# Fitting a helical minibinder to a bacterial 5'-deoxynucleotidase

A protein surface that mixes hydrophobic side chains with charges and exposed backbone poses a double problem: a binder must cover the nonpolar patches without leaving polar groups cut off from both water and a partner. Here that surface belonged to a bacterial 5'-deoxynucleotidase, and the candidate was a 66-residue minibinder with two helices. All structures and binding effects described below came from model predictions, and none was measured in an experiment.

Target sequence: MNVTDLKKILKVFLTLQWAKELPRQGFIALGFKRNEADSVAAHSFVTALLAYFLAKQLQKEEIKIDAEKVLKMGLVHDIGETIVGDVGTFVKGMAGGVFKNIEEEGVKALVEGLDSKKEIIDLVEEYNERKSLEARLVKAADNLDALAQAKGVPGAQDALKYFKRVYHITKFDWHKKAVDMILSGEVEPARSWQKEDYVRH

Starting binder sequence: MSVVEFVVWTAVAYAKIIIKLAKKMSEKEKKIALALYPYFLYNMMPFARRMLRRQRRRGGRGGRRR

Predicted starting complex, target first:
């Protein structure tokens, strides 16, 4: 690997450090304290893993889906926000295609130096078009990650209905069931790594 | 990178993108794009305050006027 190509990669890597600091603006609107809001990077990491787990399950059910593409798409779907920031679902709805175009230009600017730039741009554009099975799956995972964060906010109950609007885009029956399970508390986080578990039985 | 440098960098990046897209935008779309800019800056203020608090704690001495 020559030094010029390494420098281009490191420039993107160092720019992406801001995604670890940029707060998710939708949560601020729900009443999260700004210093406790989820970051763009934290959201993207969990969304990508959830989308990948769901894709692998669909493959086991003999549904044709590209799980590796889903993983990549989940990781990069919000990287343009490193440049342009997050504006939340309500503002995106009001802005229509204007924000989408701005975000996509942000992605192009971020990855311009990379040989992989076309793949990354194409993944983000496919996600934003919301038509492919992979894009709809990642959108469902995006929605579920945001819901899991919003569920713990006392003043956010009126906003929970807006998480259901995405069903007309995602169109998965299991997506609606997943939302219901998270909201009811039927499924809870694992507890096997709690301090009490390591002390003694 | 200081909080001031970050805010300036993001504001300049956003402005450059708007200028690039302006030729392809209708007048309505331009108004929406311009409205998004103040909204973006407003939402960055609490982030900038958090970064300033981190810098003060790292700088050391009881947080007085630093």
């Amino acid at each position: 690997m020559n030094v010029t190509d390494l420098k281009k990669i490191l420039k993107v890597f160092l720019t992406l450090q801001w995604a670890k600091e940029l707060p998710r603006q939708g949560f601020i609107a729900l009443g999260f304290k700004r210093n406790e809001a989820d970051s763009v990077a934290a959201h993207s990491f969990v969304t990508a893993l959830l989308a990948y787990f769901l894709a692998k399950q669909l493959q086991k059910e003999e549904i044709k889906i590209d799980a590796e593409k889903v993983l990549k798409m989940g990781l990069v779907h919000d990287i343009g926000e490193t440049i342009v920031g997050d504006v939340g679902t309500f503002v995106k709805g009001m802005a229509g295609g204007v924000f989408k175009n701005i975000e996509e230009e942000g992605v192009k600017a971020l990855v311009e130096g990379l040989d992989s730039k076309k793949e990354i741009i194409d993944l983000v554009e496919e996600y934003n078009e919301r038509k492919s099975l992979e894009a709809r799956l990642v959108k469902a995972a995006d929605n579920l990650d945001a819901l899991a964060q919003a569920k713990g906010v006392p003043g956010a109950q009126d906003a929970l209905k807006y998480f259901k609007r995405v069903y007309h885009i995602t169109k998965f029956d299991w997506h609606k069931k997943a939302v219901d399970m998270i909201l009811s508390g039927e499924v809870e986080p694992a507890r096997s790594w709690q301090k009490e578990d390591y002390v003694r039985h | 990178m200081s909080v001031v440098e970050f805010v300036v960098w993001t504001a300049v990046a956003y402005a450059k993108i708007i200028i690039k897209l302006a030729k392809k935008m209708s007048e309505k779309e331009k108004k929406i794009a311009l409205a998004l800019y103040p909204y973006f800056l407003y939402n960055m203020m609490p982030f900038a305050r958090r970064m300033l608090r981190r810098q003060r704690r790292r700088g050391g001495r009881g947080g007085r006027r630093r």

Each variant was made from the baseline, meaning the best design up to that point, and was compared with it. All mutations were in the binder.

## The start of helix 1 and the middle of helix 2

The first variant, F6Y in helix 1, was predicted to bind better and became the baseline. The starting design had no reliable placement on the target. After the mutation, binder Tyr6 lay against target Trp18 and formed a hydrogen bond to the backbone of target Thr82. Tyrosine keeps the ring of phenylalanine and adds a hydroxyl, so the gain plausibly came from combining aromatic packing with a directional bond.

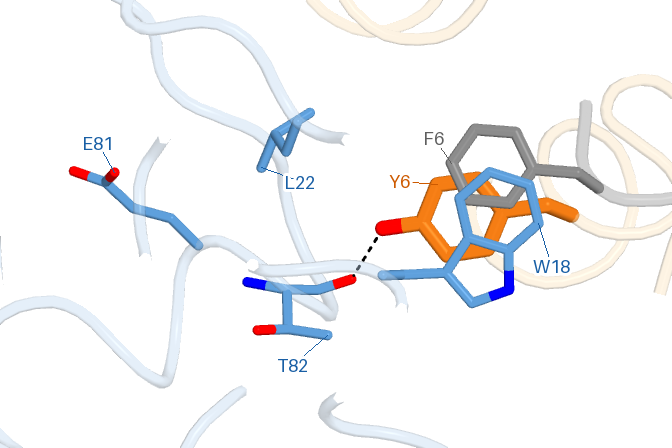
F6Y is shown with the old side chain in gray, the new one in orange, and target Trp18, Leu22, Glu81 and Thr82 in blue. In every panel, a dashed line is a polar contact in that particular model; only those that persist from model to model count as bonds in the text.

S2D in the N-terminal loop, together with M44A in helix 2, was disfavored by the calculation. Binder Ser2 had only grazed target Trp18, and binder Met44 had no consistent partner, yet the variant could not be placed with confidence. This comparison could not separate the added negative charge from the lost hydrophobic bulk, and neither mutation was kept.

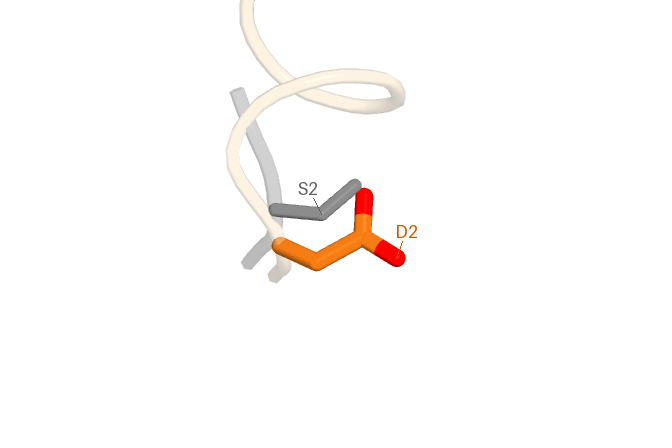
S2D is shown with no target residue near enough to be drawn.

M44A alone was expected to reduce affinity and was also set aside. The binding mode again became uncertain, so shortening the methionine was enough to do harm without S2D. The baseline's contacts did not explain this result, although the long side chain may have supported neighboring interface residues.

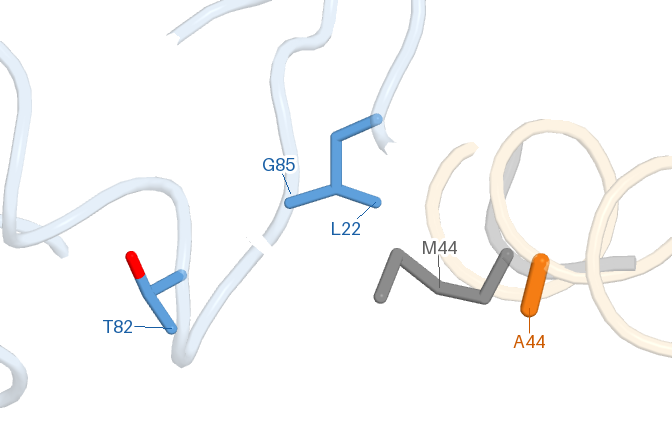
M44A is shown with target Leu22, Thr82 and Gly85.

## The surface around target Ile102 and Glu105

With I17T in helix 1, the modelled interface deteriorated, and the baseline stood. Binder Ile17 had rested on target Ile102 and Glu105, whereas the threonine variant had no dependable pose. Threonine retains the branching of isoleucine but is smaller and more polar, which probably made it a poor cover for target Ile102 and the aliphatic stem of Glu105.

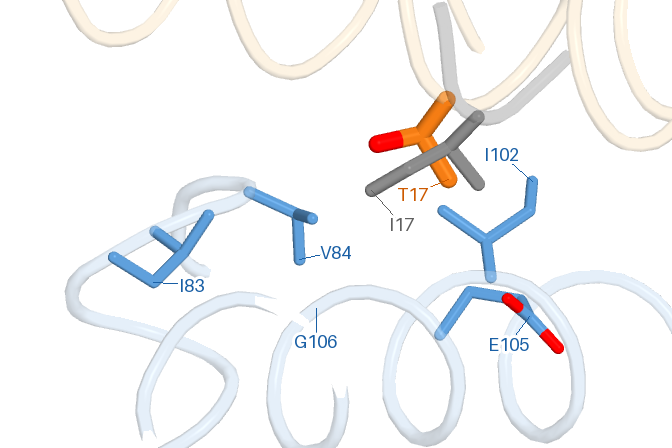
I17T is shown with target Ile83, Val84, Ile102, Glu105 and Gly106.

The combination of K20N, L21Y and I32E was predicted to bind far worse and was discarded. In helix 1, binder Lys20 had formed a salt bridge with target Glu105, while binder Leu21 had met target Asn101, Ile102 and Glu105. In helix 2, binder Ile32 had covered target Ala95 and Val98. No convincing arrangement remained after the mutations. A lost charge pair, a bulkier ring or a carboxylate facing nonpolar groups could each have been responsible.

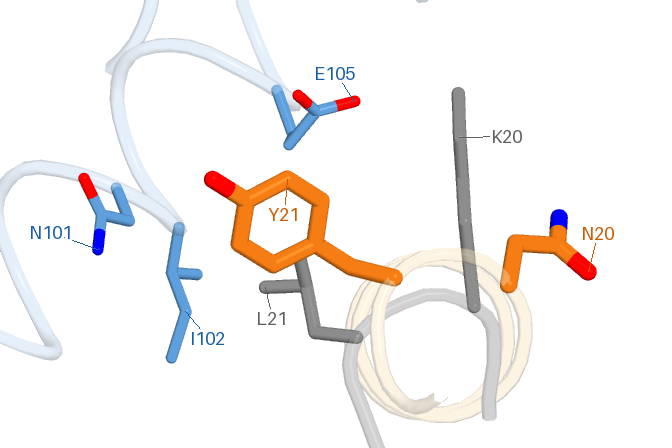
L21Y and K20N are shown with target Asn101, Ile102 and Glu105.

## The patch around target Trp18 and Glu21

M51V, toward the end of helix 2, was favored by the calculation and carried forward. Binder Met51 had made no persistent contact, while Val51 lightly brushed target Glu21. So small a contact hardly explained the gain. One possibility was that a compact side chain fitted this edge more easily than a long, flexible one.

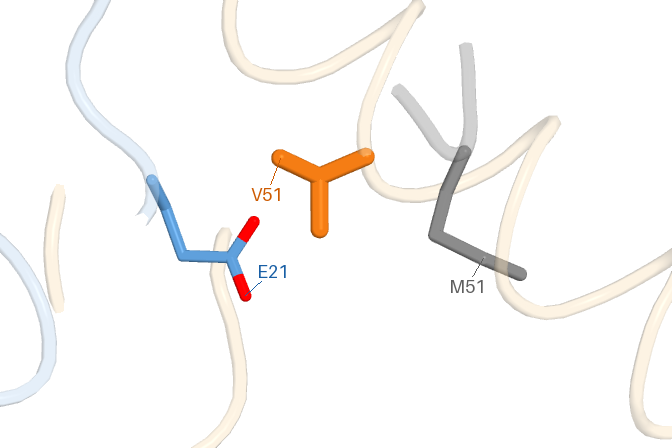
M51V is shown beside target Glu21, with the old binder superimposed on the new pose.

Pairing Y6V with F47N made the binder far less likely to bind, by the model, and both aromatic residues were retained. Binder Tyr6 had contacted target Trp18 and Leu22 while hydrogen-bonding to the Thr82 backbone. From helix 2, binder Phe47 had pressed against target Trp18, Glu21 and Leu22. Without these rings, the binder had no well-defined position. They appeared to cover a shared hydrophobic patch, although their separate contributions were not resolved.

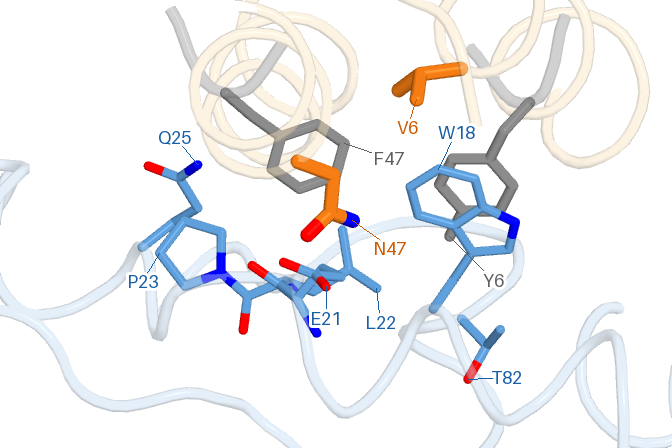
F47N and Y6V are overlaid on the earlier design's pose, with target Trp18, Glu21, Leu22, Pro23, Gln25 and Thr82.

## Along the face of helix 2

F40Y and R50M together were expected to enhance affinity, and both entered the baseline. Binder Tyr40 lay on target Val84 and Gly85, just as phenylalanine had. Binder Arg50 had touched target Arg34, and Met50 kept that contact while also reaching target Asn35. Replacing arginine may have relieved repulsion between positive charges while preserving a long side chain for packing, but neither mutation was tested alone.

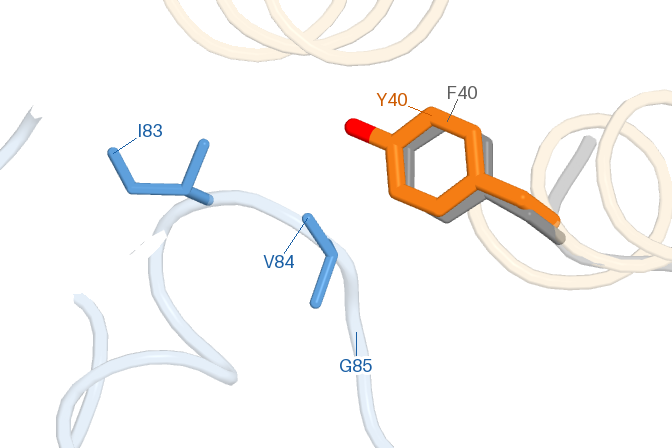
F40Y is shown with target Ile83, Val84 and Gly85.

E29V, near the start of helix 2, was strongly disfavored by the calculation and was dropped. Binder Glu29 had leaned against target Val98, and the variant lacked a reliable binding mode. Valine might seem a natural partner for another valine, so this contact did not account for the loss. Glutamate may have served the binder's own structure, since it suits a helix better and could interact with nearby lysines.

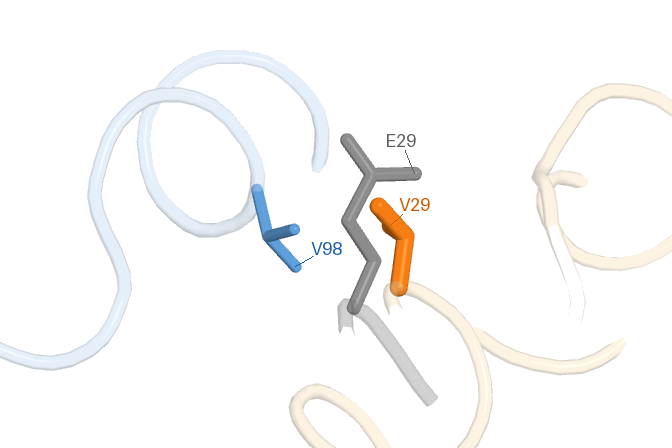
E29V is shown beside target Val98.

A13T in helix 1, combined with N43T and R54K in helix 2, left predicted binding about the same, and the baseline was unchanged. Binder Thr13 packed against target Ile83, which alanine had only skimmed, and binder Thr43 preserved the contact of Asn43 with target Gln25. Binder Lys54 lost the salt bridge from Arg54 to target Glu21 and just reached target Asn35. Added packing may have offset the lost charge pair, or each change may have mattered little.

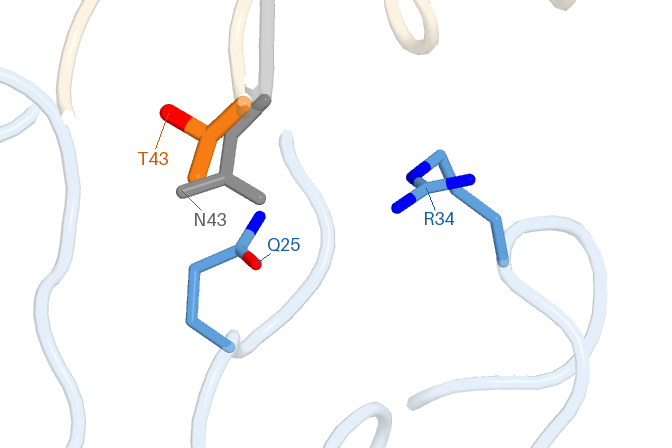
N43T is shown with target Gln25 and Arg34.

## The surfaces around target Ile83, Val84 and Arg34

Y14I in helix 1 was predicted to bind worse and was not adopted. Binder Tyr14 had spanned target Val84 and Ile102, whereas Ile14 reached only Val84. Hydrophobic character alone seemed insufficient here, probably because the longer aromatic side chain was needed to bridge separate segments of the target.

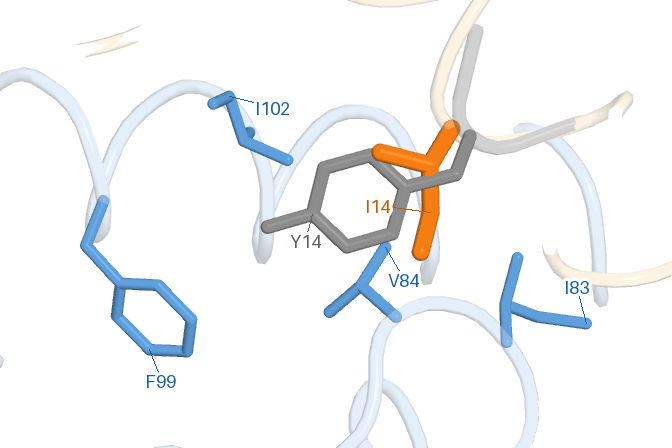
Y14I is shown with target Ile83, Val84, Phe99 and Ile102.

With M50I in helix 2, the modelled interface deteriorated, so methionine stayed. Binder Ile50 still met target Arg34 but lost the contact that Met50 had made with target Asn35. Together with the earlier arginine at this position, the result suggested a preference for a side chain that was both uncharged and extended.

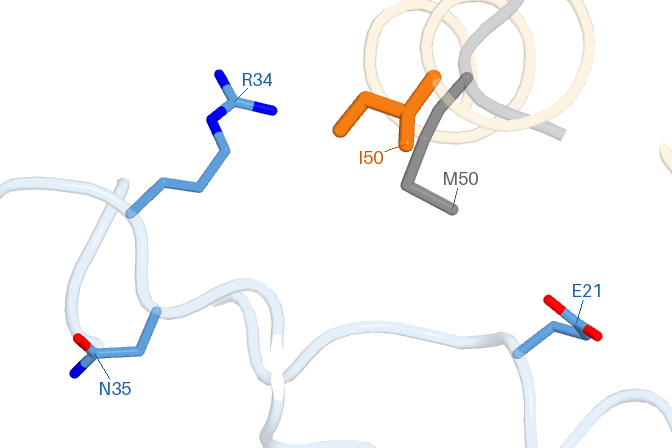
M50I is shown with target Glu21, Arg34 and Asn35.

I17Q with N43E was expected to reduce affinity sharply, and the pair was rejected. Binder Ile17 had contacted target Ile102 and Glu105, and binder Asn43 had contacted target Gln25, but the variant could not be positioned reliably. Like threonine before it, glutamine put a polar group where hydrocarbon seemed to be preferred. The longer, charged side chain at position 43 may also have contributed.

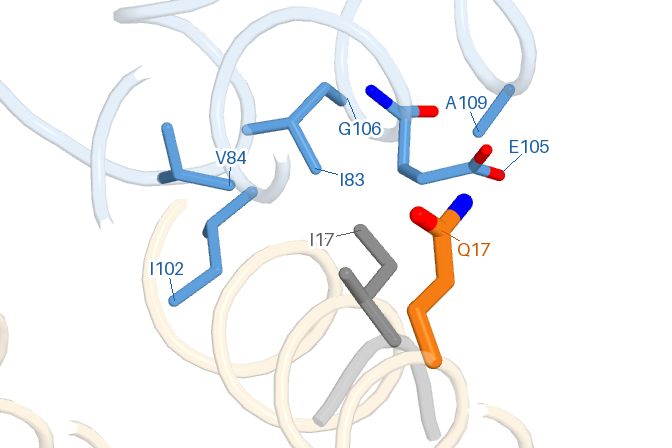
I17Q is overlaid on the earlier design's pose, with target Ile83, Val84, Ile102, Glu105, Gly106 and Ala109.

The variant carrying W9Y, I19A and P38A was more likely to bind, by the model, and became the baseline. In helix 1, binder Trp9 had rested on target Thr15 and Ile83, while Tyr9 had no lasting contact. Binder positions 19 and 38 had no steady target partner before or after, so the contacts did not explain the gain. Replacing proline with alanine may have stabilized helix 2 by restoring a backbone hydrogen bond, although no mutation could be credited individually.

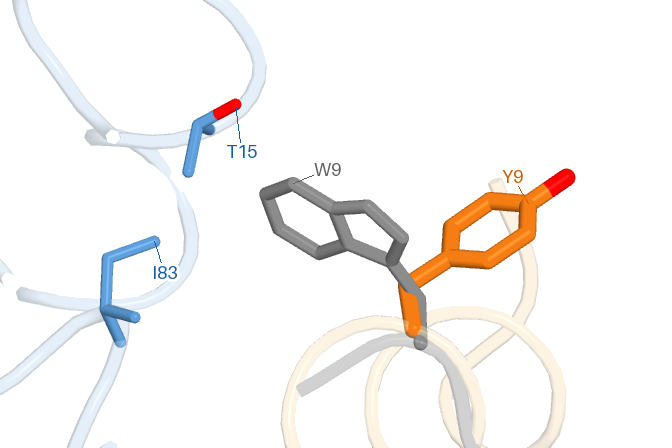
W9Y is shown with target Thr15 and Ile83.

## The patch around target Val87 and Val91

K30R and Y39L, both in helix 2, made little difference to predicted affinity and were not kept. Neither lysine nor arginine at binder position 30 engaged the target consistently. Binder Tyr39 had touched target Gln25, Val87 and Val91, and Leu39 kept only the valines, suggesting that an aliphatic side chain could do much of the ring's work.

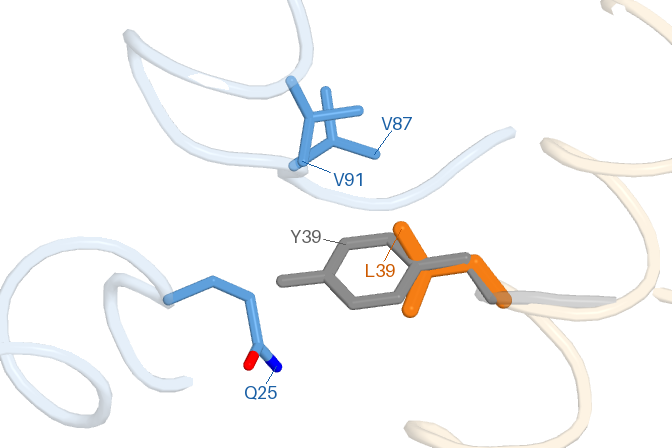
Y39L is shown with target Gln25, Val87 and Val91.

Y39L paired with Q55E, farther along helix 2, was neither favored nor disfavored by the calculation, and the baseline remained. Binder Leu39 again covered target Val87 and Val91 without reaching Gln25, while binder position 55 had no regular partner in either form. Both leucine variants thus suggested that this contact with target Gln25 was dispensable.

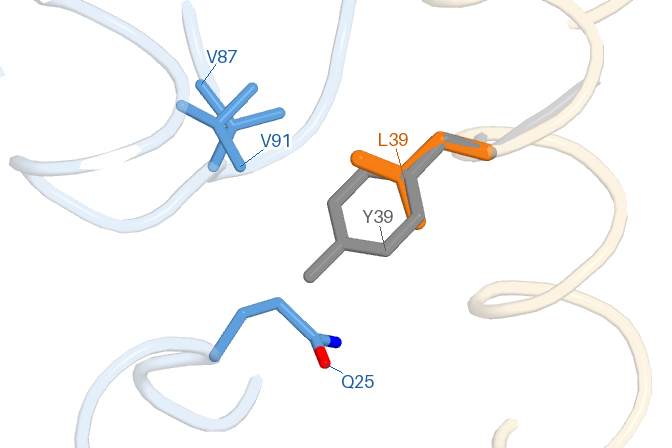
Y39L is shown in this variant beside target Gln25, Val87 and Val91.

## The interface as a whole

The best design carried F6Y, W9Y, I19A, P38A, F40Y, R50M and M51V. It was predicted to bind far better than the starting design, and its interface was modelled with confidence.

Final binder sequence: MSVVEYVVYTAVAYAKIIAKLAKKMSEKEKKIALALYAYYLYNMMPFARMVLRRQRRRGGRGGRRR

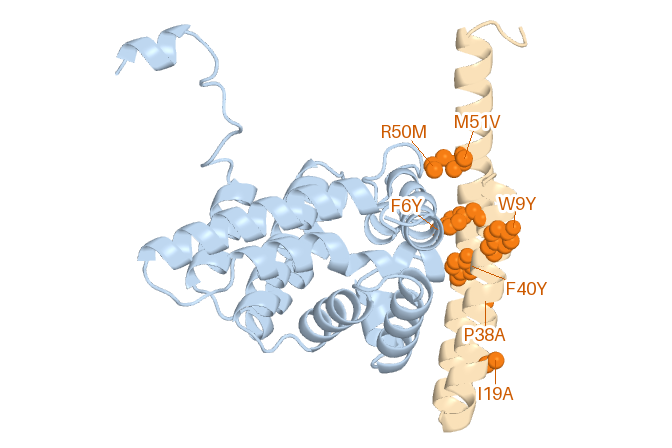
The final complex is shown with the target in pale blue, the binder in pale orange and the side chains that differ from the start as orange spheres.

The predictions favored a binder that covered the target's Trp18 and Leu22 patch with aromatic rings: a tyrosine at position 6, able to hydrogen-bond to the target's Thr82 backbone, and probably a phenylalanine at 47. In the final model, binder Val3 and Val51 also met target Trp18, and binder Met44 reached target Leu22, a possible clue to why alanine had fared worse there. Around target Val84 and Ile102, the calculations preferred the reach of binder Tyr14 and the nonpolar bulk of Ile17. Binder Leu21, Ile32, Leu36 and Tyr40 extended this packing, and position 39 accepted either tyrosine or leucine.

At the polar edges, the favored design placed a long, neutral Met50 against target Arg34 and Asn35, and its Asn43 hydrogen-bonded to target Gln25 and Arg34. Binder Lys20 and Arg54 paired with target Glu105 and Glu21, respectively, although neither salt bridge was tested alone. The predictions argued most directly against threonine at binder position 17, isoleucine at 14 or 50, alanine at 44 and valine in place of Glu29. They also argued against removing the rings at 6 and 47 together, or disturbing the charge pair and hydrophobic packing at 20, 21 and 32 at once.